# Side-chain swaps in an antibody against a CopG-family protein

The surface this antibody covered was mostly helical, with a patch of aromatic and aliphatic side chains, several acidic residues and a short loop. It belonged to a CopG-family ribbon-helix-helix protein from Actinomycetota.

Target sequence: MATTRSRRGDRPPSQRRDVGLTVPRWVKAELLDAAAALDRSAGEWVLAAAEEYGRALHDALAEVEVRRRPRVDDATFTALELTPDERDALDDQAVACGLNRSAFVTSVSRLALGEELDAVVAPLVEPG

Starting antibody Fv: VH: EVQLVESGGGLVQPGGSLRLSCAASGFTISGYPMHWVRQAPGKGLEWVASISLRFGVISYADSVKGRFTISADTSKNTAYLQMNSLRAEDTAVYYCARKGRYYSSSSSTYLASGLAYWGQGTLVTVSS VL: DIQMTQSPSSLSASVGDRVTITCRASQSIYSILAWYQQKPGKAPKLLIYSASNLQSGVPSRFSGSRSGTDFTLTISSLQPEDFATYYCQQYIRSPYTFGQGTKVEIK

Co-folded model of the target and the binder:
Amino acid sequence: MATTRSRRGDRPPSQRRDVGLTVPRWVKAELLDAAAALDRSAGEWVLAAAEEYGRALHDALAEVEVRRRPRVDDATFTALELTPDERDALDDQAVACGLNRSAFVTSVSRLALGEELDAVVAPLVEPG
Amino acid sequence: EVQLVESGGGLVQPGGSLRLSCAASGFTISGYPMHWVRQAPGKGLEWVASISLRFGVISYADSVKGRFTISADTSKNTAYLQMNSLRAEDTAVYYCARKGRYYSSSSSTYLASGLAYWGQGTLVTVSS
Amino acid sequence: DIQMTQSPSSLSASVGDRVTITCRASQSIYSILAWYQQKPGKAPKLLIYSASNLQSGVPSRFSGSRSGTDFTLTISSLQPEDFATYYCQQYIRSPYTFGQGTKVEIK
Repeated sequence: MATTRSRRGDRPPSQRRDVGLTVPRWVKAELLDAAAALDRSAGEWVLAAAEEYGRALHDALAEVEVRRRPRVDDATFTALELTPDERDALDDQAVACGLNRSAFVTSVSRLALGEELDAVVAPLVEPG
Repeated sequence: EVQLVESGGGLVQPGGSLRLSCAASGFTISGYPMHWVRQAPGKGLEWVASISLRFGVISYADSVKGRFTISADTSKNTAYLQMNSLRAEDTAVYYCARKGRYYSSSSSTYLASGLAYWGQGTLVTVSS
Repeated sequence: DIQMTQSPSSLSASVGDRVTITCRASQSIYSILAWYQQKPGKAPKLLIYSASNLQSGVPSRFSGSRSGTDFTLTISSLQPEDFATYYCQQYIRSPYTFGQGTKVEIK
């Protein structure tokens, strides 16, 4: 009874669903720590990162040739608790950047974790 | 206008503790990562710690990890550096700093620059 | 961690001389490098960001350049007020390491 596991919080809308993607293991670890520090879910944290950095990422990639299959070293599964509307909006942003969900979320998360735009964009446009 | 004012420096014995403050004005610290940089007498600059309140991201230099804690109080627009288990080599002028912003035409957005804003510094002397 | 190796550690030059200071990163940082000027008893002042972009209010005699992981700060015609210590810093990701500094002394 004394064990408290704040898995989901208890107050998201009933329509929230787990949305799967993969990100580098270090990205998952750091975003989870950062979200917990704000008392937010990973989904909420990622949505904020996409809101803050999504346009900058989009505009940077519009000027370059985006790699069709960006390399993601040491990737691991991650689930985000999102409503269908939130998932669709996130996926629309990813498509607008020419990225799949995993690459888009990885990119905006690295920006929110403090990496500079050029460092985040480089692996997306260089030959593998 | 952006201003940063450090306070809380002084003389302390090895093993002691001290808390530094960085009062910010001209911006809200919730929107910009705050940095601490130190400089031992006659020596170069050493980055110490940073905090991003917007995303809950905290980082430390290895030399201070486990002994120093960076934090902030948004109601006072002030960042803090709690220094515990102080050593003689922690003797330094401690600066708080913030990155600047510049407009990037290639990404059509504002990006971070280097540390454009610095406080005057506060001296910490650790001596027996 | 990314190490920044700065050279020379000090130099002496005359007013009007062209001064060059170099900084080498231990791994790629793209152009995510800043240069600072610091005078005794004062906080550092940002001169150059993104390797070559001049910070607002900095005289045009200062310039920065990059070749791979080698970065250069140039003062085209040294002035008496340029007597200071200069630092490079990578700011790509934490820990945001500085070079050890270059002290420029006026002869």

The structures and outcomes here were predicted by a structural model, and none was verified by experiment. HC and LC mark the antibody's heavy and light chains, each numbered sequentially. The parent sequence means the best design at that point.

At the outset, HC F55 in CDR-H2 lay against target W45, A48, A49, E52, Y53 and A112, and hydrogen-bonded to W45 through backbone. HC R54, HC K99 and LC R93 formed salt bridges with target E52, E116 and E115, respectively.

## HC T to S at position 109, LC I to S at position 32

Both swaps put in a smaller serine. HC T109 in CDR-H3 had grazed target A56, while LC I32 in CDR-L1 had rested on target E116 and A119. Binding-wise, the candidate was predicted to be improved, and it became the parent sequence.

The pose shifted. HC S109 had no stable contact, LC S32 brushed target E116 and D118, LC Y30 gained target D118, and HC L111 lost target L117. A small polar residue may have suited those carboxylates better than isoleucine, though either swap could have been responsible.

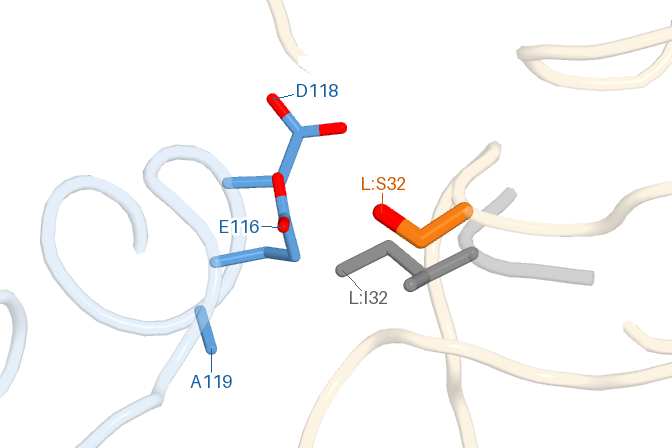
LC I to S at position 32 near target E116, D118 and A119, with the old side chain gray, the new one orange and target residues blue. Throughout, dashed lines are the polar contacts of just the one model drawn; some don't hold up in repeat predictions, and the text doesn't count them.

## LC Y to K at position 30, LC R to I at position 93

LC Y30 had covered target D118, A119 and A122. LC R93 in CDR-L3 had paired with target E115, close to the like charge of target R110. The prediction was that this candidate might well bind far less tightly than the parent sequence.

No reliable pose emerged. Losing an aromatic surface and a salt bridge together was a plausible cause.

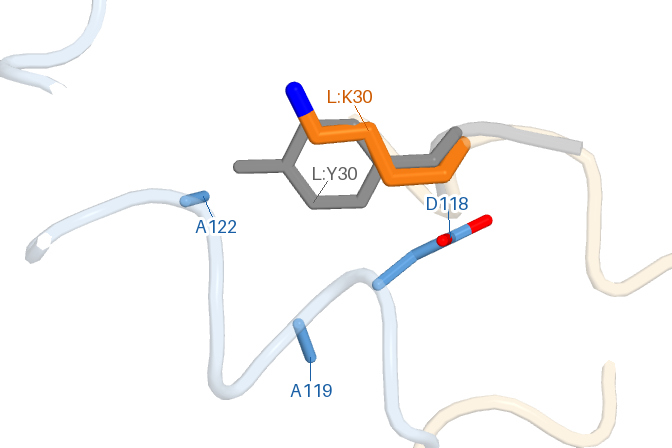
LC Y to K at position 30, with target D118, A119 and A122.

## HC S to H at position 107, LC Y to M at position 30

HC S107 in CDR-H3 had only skimmed target D59, and LC Y30 had lain across target D118, A119 and A122. These swaps were predicted to make the antibody bind worse.

The histidine settled against target A60 and L117, but the methionine merely brushed target A119 and A122. The added packing apparently did not make up for the lost ring.

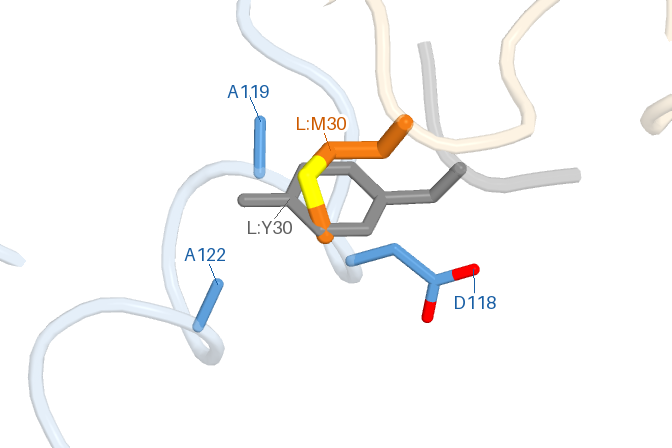
LC Y to M at position 30, with target D118, A119 and A122.

## HC G to L at position 56, LC Y to T at position 96

HC G56 in CDR-H2 had made glancing contact with target A34, A37 and L38. LC Y96 in CDR-L3 had hydrogen-bonded to the backbone of target G114. Following these swaps, the antibody was expected to bind much less tightly.

Neither replacement held a contact. Threonine was probably too short to reach G114, and leucine may have disturbed a turn that relied on glycine.

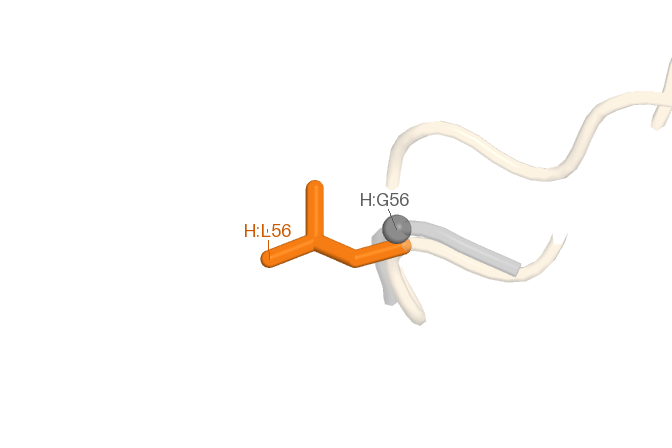
HC G to L at position 56, with the old binder laid onto the new pose and no target residue close enough to draw.

## LC Y to L at position 30, LC Y to R at position 91

LC Y30 had contacted target D118, A119 and A122, while LC Y91 in CDR-L3 had leaned on target E116. Predicted binding was about unchanged, and the parent sequence stayed.

The leucine kept only target A119, and the arginine just grazed target E116. In a shifted pose, HC S104 and S106 hydrogen-bonded to target D59, and HC S108 met target R55. These gains may have offset the losses, so neither tyrosine looked indispensable.

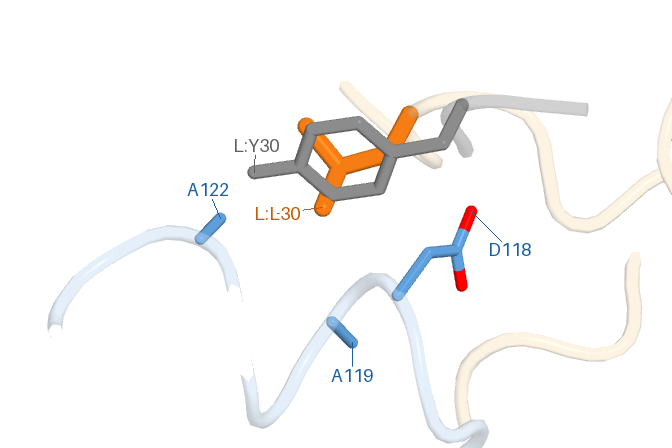
LC Y to L at position 30, with target D118, A119 and A122.

## HC G to D at position 56, LC Y to R at position 30

HC G56 had sat lightly against target A34, A37 and L38, and LC Y30 against the D118, A119 and A122 patch more firmly. In the model, this candidate looked likely to bind far less tightly than the parent sequence.

It had no dependable pose. Both swaps brought charge toward largely nonpolar spots, which may have been costly.

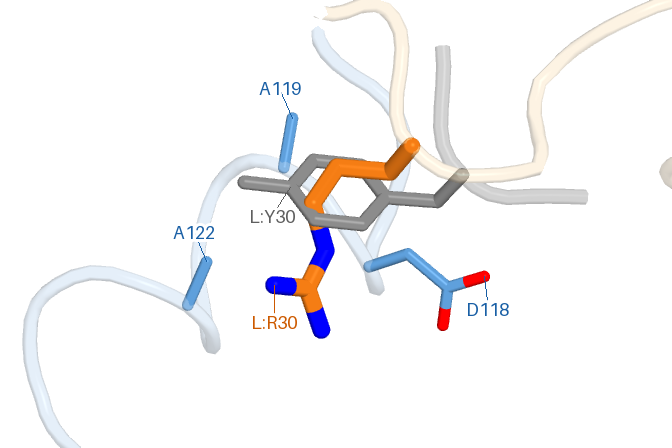
LC Y to R at position 30, with target D118, A119 and A122.

## HC S to N at position 52, LC S to N at position 31

HC S52 in CDR-H2 had lacked a stable contact, and LC S31 in CDR-L1 had just reached target D118. The two asparagines were predicted to make the antibody bind better, and both entered the parent sequence.

HC N52 brushed target A112, while LC N31 stayed lightly on target D118. Such small contact changes did not explain the gain.

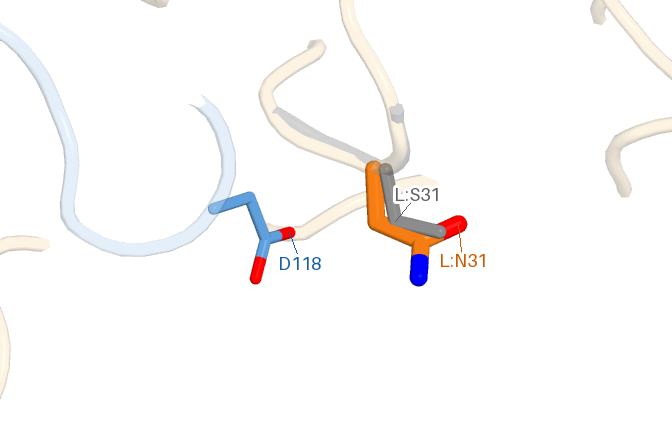
LC S to N at position 31, with target D118.

## HC R to M at position 54, LC S to H at position 32

HC R54 had both packed and formed a salt bridge with target E52. LC S32 had grazed target E116. After these swaps, the antibody was expected to bind much less tightly.

The methionine still lay against target E52 but could not pair with its charge, and the histidine pressed on target E116 and D118. The missing salt bridge, renewed bulk at LC position 32, or both could have accounted for the drop.

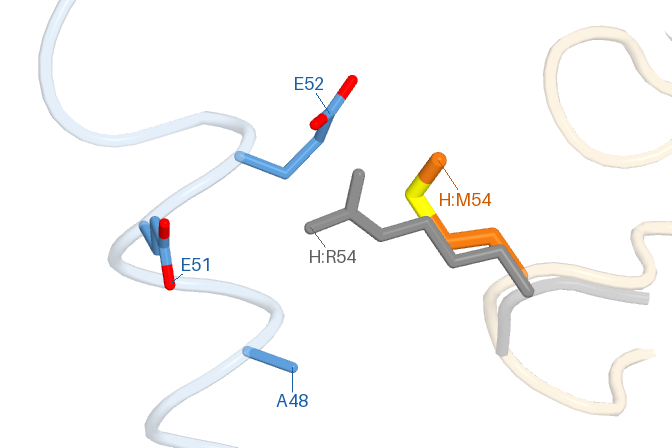
HC R to M at position 54, with target A48, E51 and E52.

## HC F to Y at position 55, HC S to N at position 109

HC F55 had occupied the patch around target W45 and Y53, and HC S109 had by then come to rest on target A56. Binding-wise, the candidate was predicted to be severely impaired.

The pose moved, leaving both new residues without stable contacts. Tyrosine added only a hydroxyl, but burying one without a partner could have been expensive.

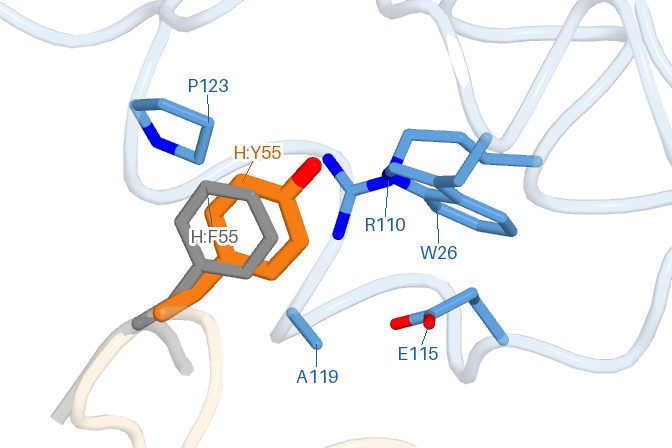
HC F to Y at position 55, with the old binder laid onto the new pose and target W26, R110, E115, A119 and P123 drawn.

## HC F to Y at position 55, HC S to F at position 109

Here the outgoing residues were again HC F55, from the target's W45 and Y53 patch, and HC S109, from target A56. The model suggested this candidate might well bind far less tightly than the parent sequence.

No trustworthy pose was found. The shared tyrosine was the natural suspect, although both candidates also enlarged HC position 109.

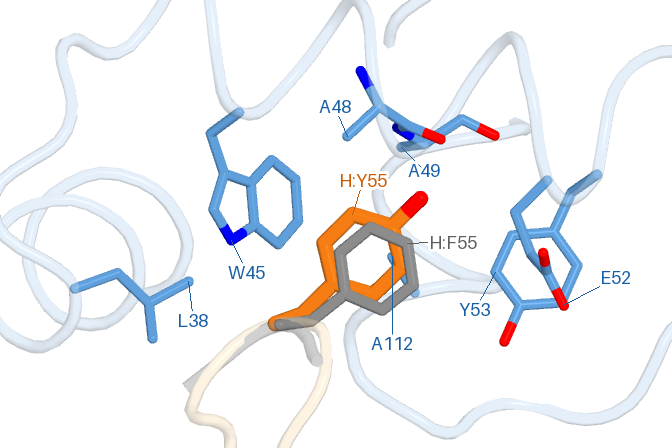
HC F to Y at position 55, overlaid on the earlier pose with target L38, W45, A48, A49, E52, Y53 and A112.

## HC L to Y at position 53, HC V to E at position 57

In CDR-H2, HC L53 had skimmed target L38, and HC V57 had nestled against target L113. These swaps were predicted to make the antibody bind much worse.

The model could not place the candidate with confidence. Glutamate was probably a poor neighbor for leucine, and the larger tyrosine may have added crowding.

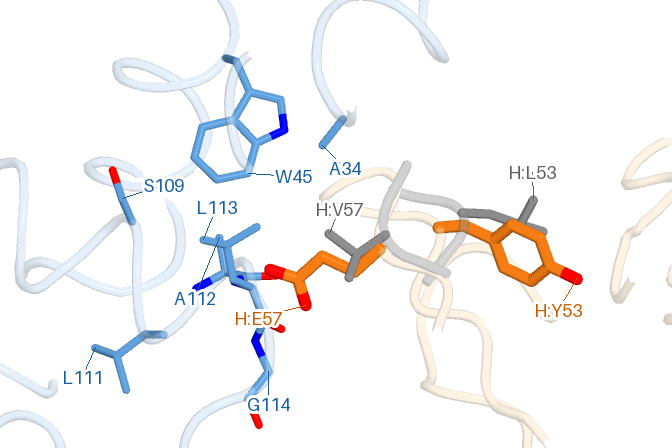
HC V to E at position 57 and L to Y at position 53, overlaid on the earlier pose with target residues including A34, W45 and L113.

## HC F to L at position 55, HC S to N at position 107

HC F55 had packed among target W45, Y53 and their neighbors, while HC S107 had lightly touched target A56, D59, A60 and L117. Following these swaps, much weaker binding was expected.

The pose was uncertain. Leucine kept the hydrophobicity but lacked the flat ring, hinting that shape mattered too, though the asparagine could have contributed.

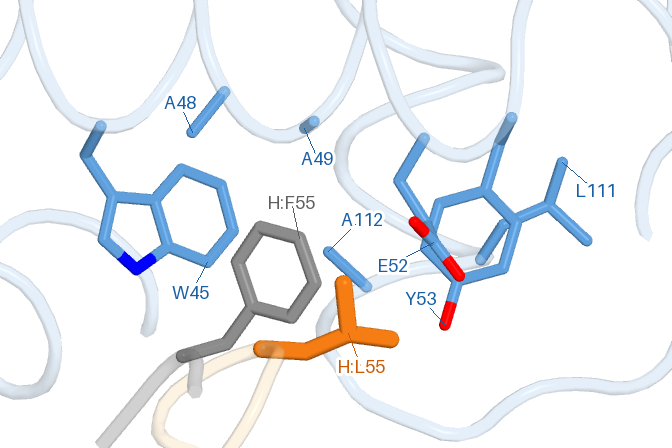
HC F to L at position 55, overlaid on the earlier pose with target residues including W45, A49 and Y53.

## HC K to Y at position 99, LC S to D at position 32

Both old residues had met target E116, HC K99 in CDR-H3 through a salt bridge and LC S32 only faintly. Predicted binding was heavily impaired.

No convincing pose resulted. The swaps removed a positive charge and added a negative one near the same glutamate, which likely made that region repulsive.

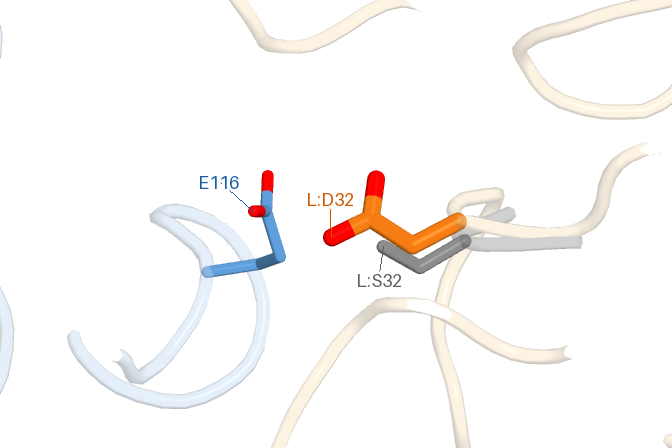
LC S to D at position 32, overlaid on the earlier pose with target E116.

## HC Y to F at position 32, HC S to G at position 105

Neither HC Y32 in CDR-H1 nor HC S105 in CDR-H3 had held a stable target contact. The prediction was that this candidate might well bind more tightly than the parent sequence, and both swaps were kept.

The new residues made no lasting contact either. However, HC Y110 gained a hydrogen bond and packing with target Y53, which HC L111 also reached. The effect was presumably indirect, perhaps from glycine letting CDR-H3 settle differently.

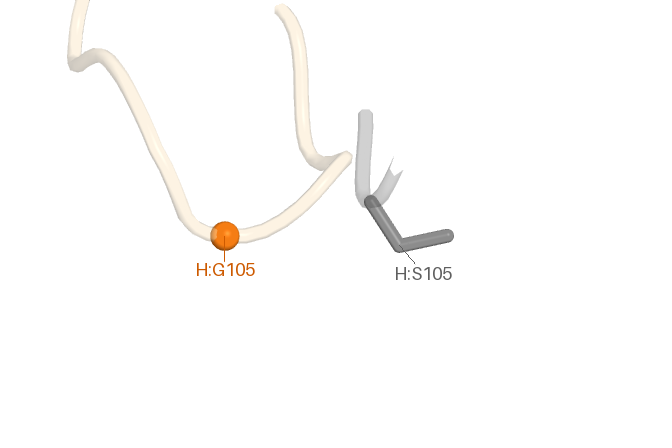
HC S to G at position 105, with the old binder laid onto the new pose and no target residue close enough to draw.

## What this target wanted from a binder

That candidate was the best overall, with a confidently modelled interface and far better predicted binding than the start. It carried HC F32, N52, G105 and S109, plus LC N31 and S32.

Final sequence: VH: EVQLVESGGGLVQPGGSLRLSCAASGFTISGFPMHWVRQAPGKGLEWVASINLRFGVISYADSVKGRFTISADTSKNTAYLQMNSLRAEDTAVYYCARKGRYYSGSSSSYLASGLAYWGQGTLVTVSS VL: DIQMTQSPSSLSASVGDRVTITCRASQSIYNSLAWYQQKPGKAPKLLIYSASNLQSGVPSRFSGSRSGTDFTLTISSLQPEDFATYYCQQYIRSPYTFGQGTKVEIK

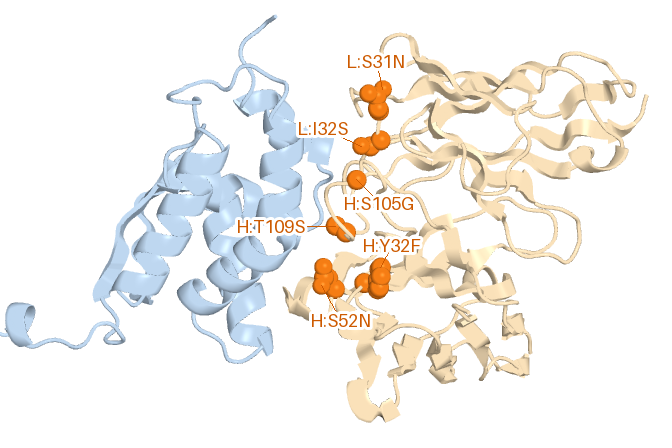
The whole final complex, with the target pale blue, the binder pale orange and side chains that differ from the start as orange spheres.

Every swap came paired with another, so preferences at single positions remained inferences. On the nonpolar patch, the predictions favored phenylalanine at HC 55 against target W45 and Y53, glycine at HC 56 and a small hydrophobe at HC 57 against target L113. HC Y110 and L111 added to the coverage of target Y53.

For the acidic residues, they favored positive partners: HC R54 for target E51 and E52, HC K99 for target E116 and LC R93 for target E115. LC Y96 supplied the reach to hydrogen-bond with target G114, while LC N31, LC I92 and HC A112 made backbone-mediated hydrogen bonds around target E116 and D118. Tyrosine suited LC 30, with leucine tolerated in one pairing, and serine fared best at LC 32 and HC 109.

The predictions argued against replacing HC F55 or G56, breaking salt bridges, putting charge against nonpolar spots, or adding acid near target E116. The gains came from modest swaps around the edges that left those central contacts in place.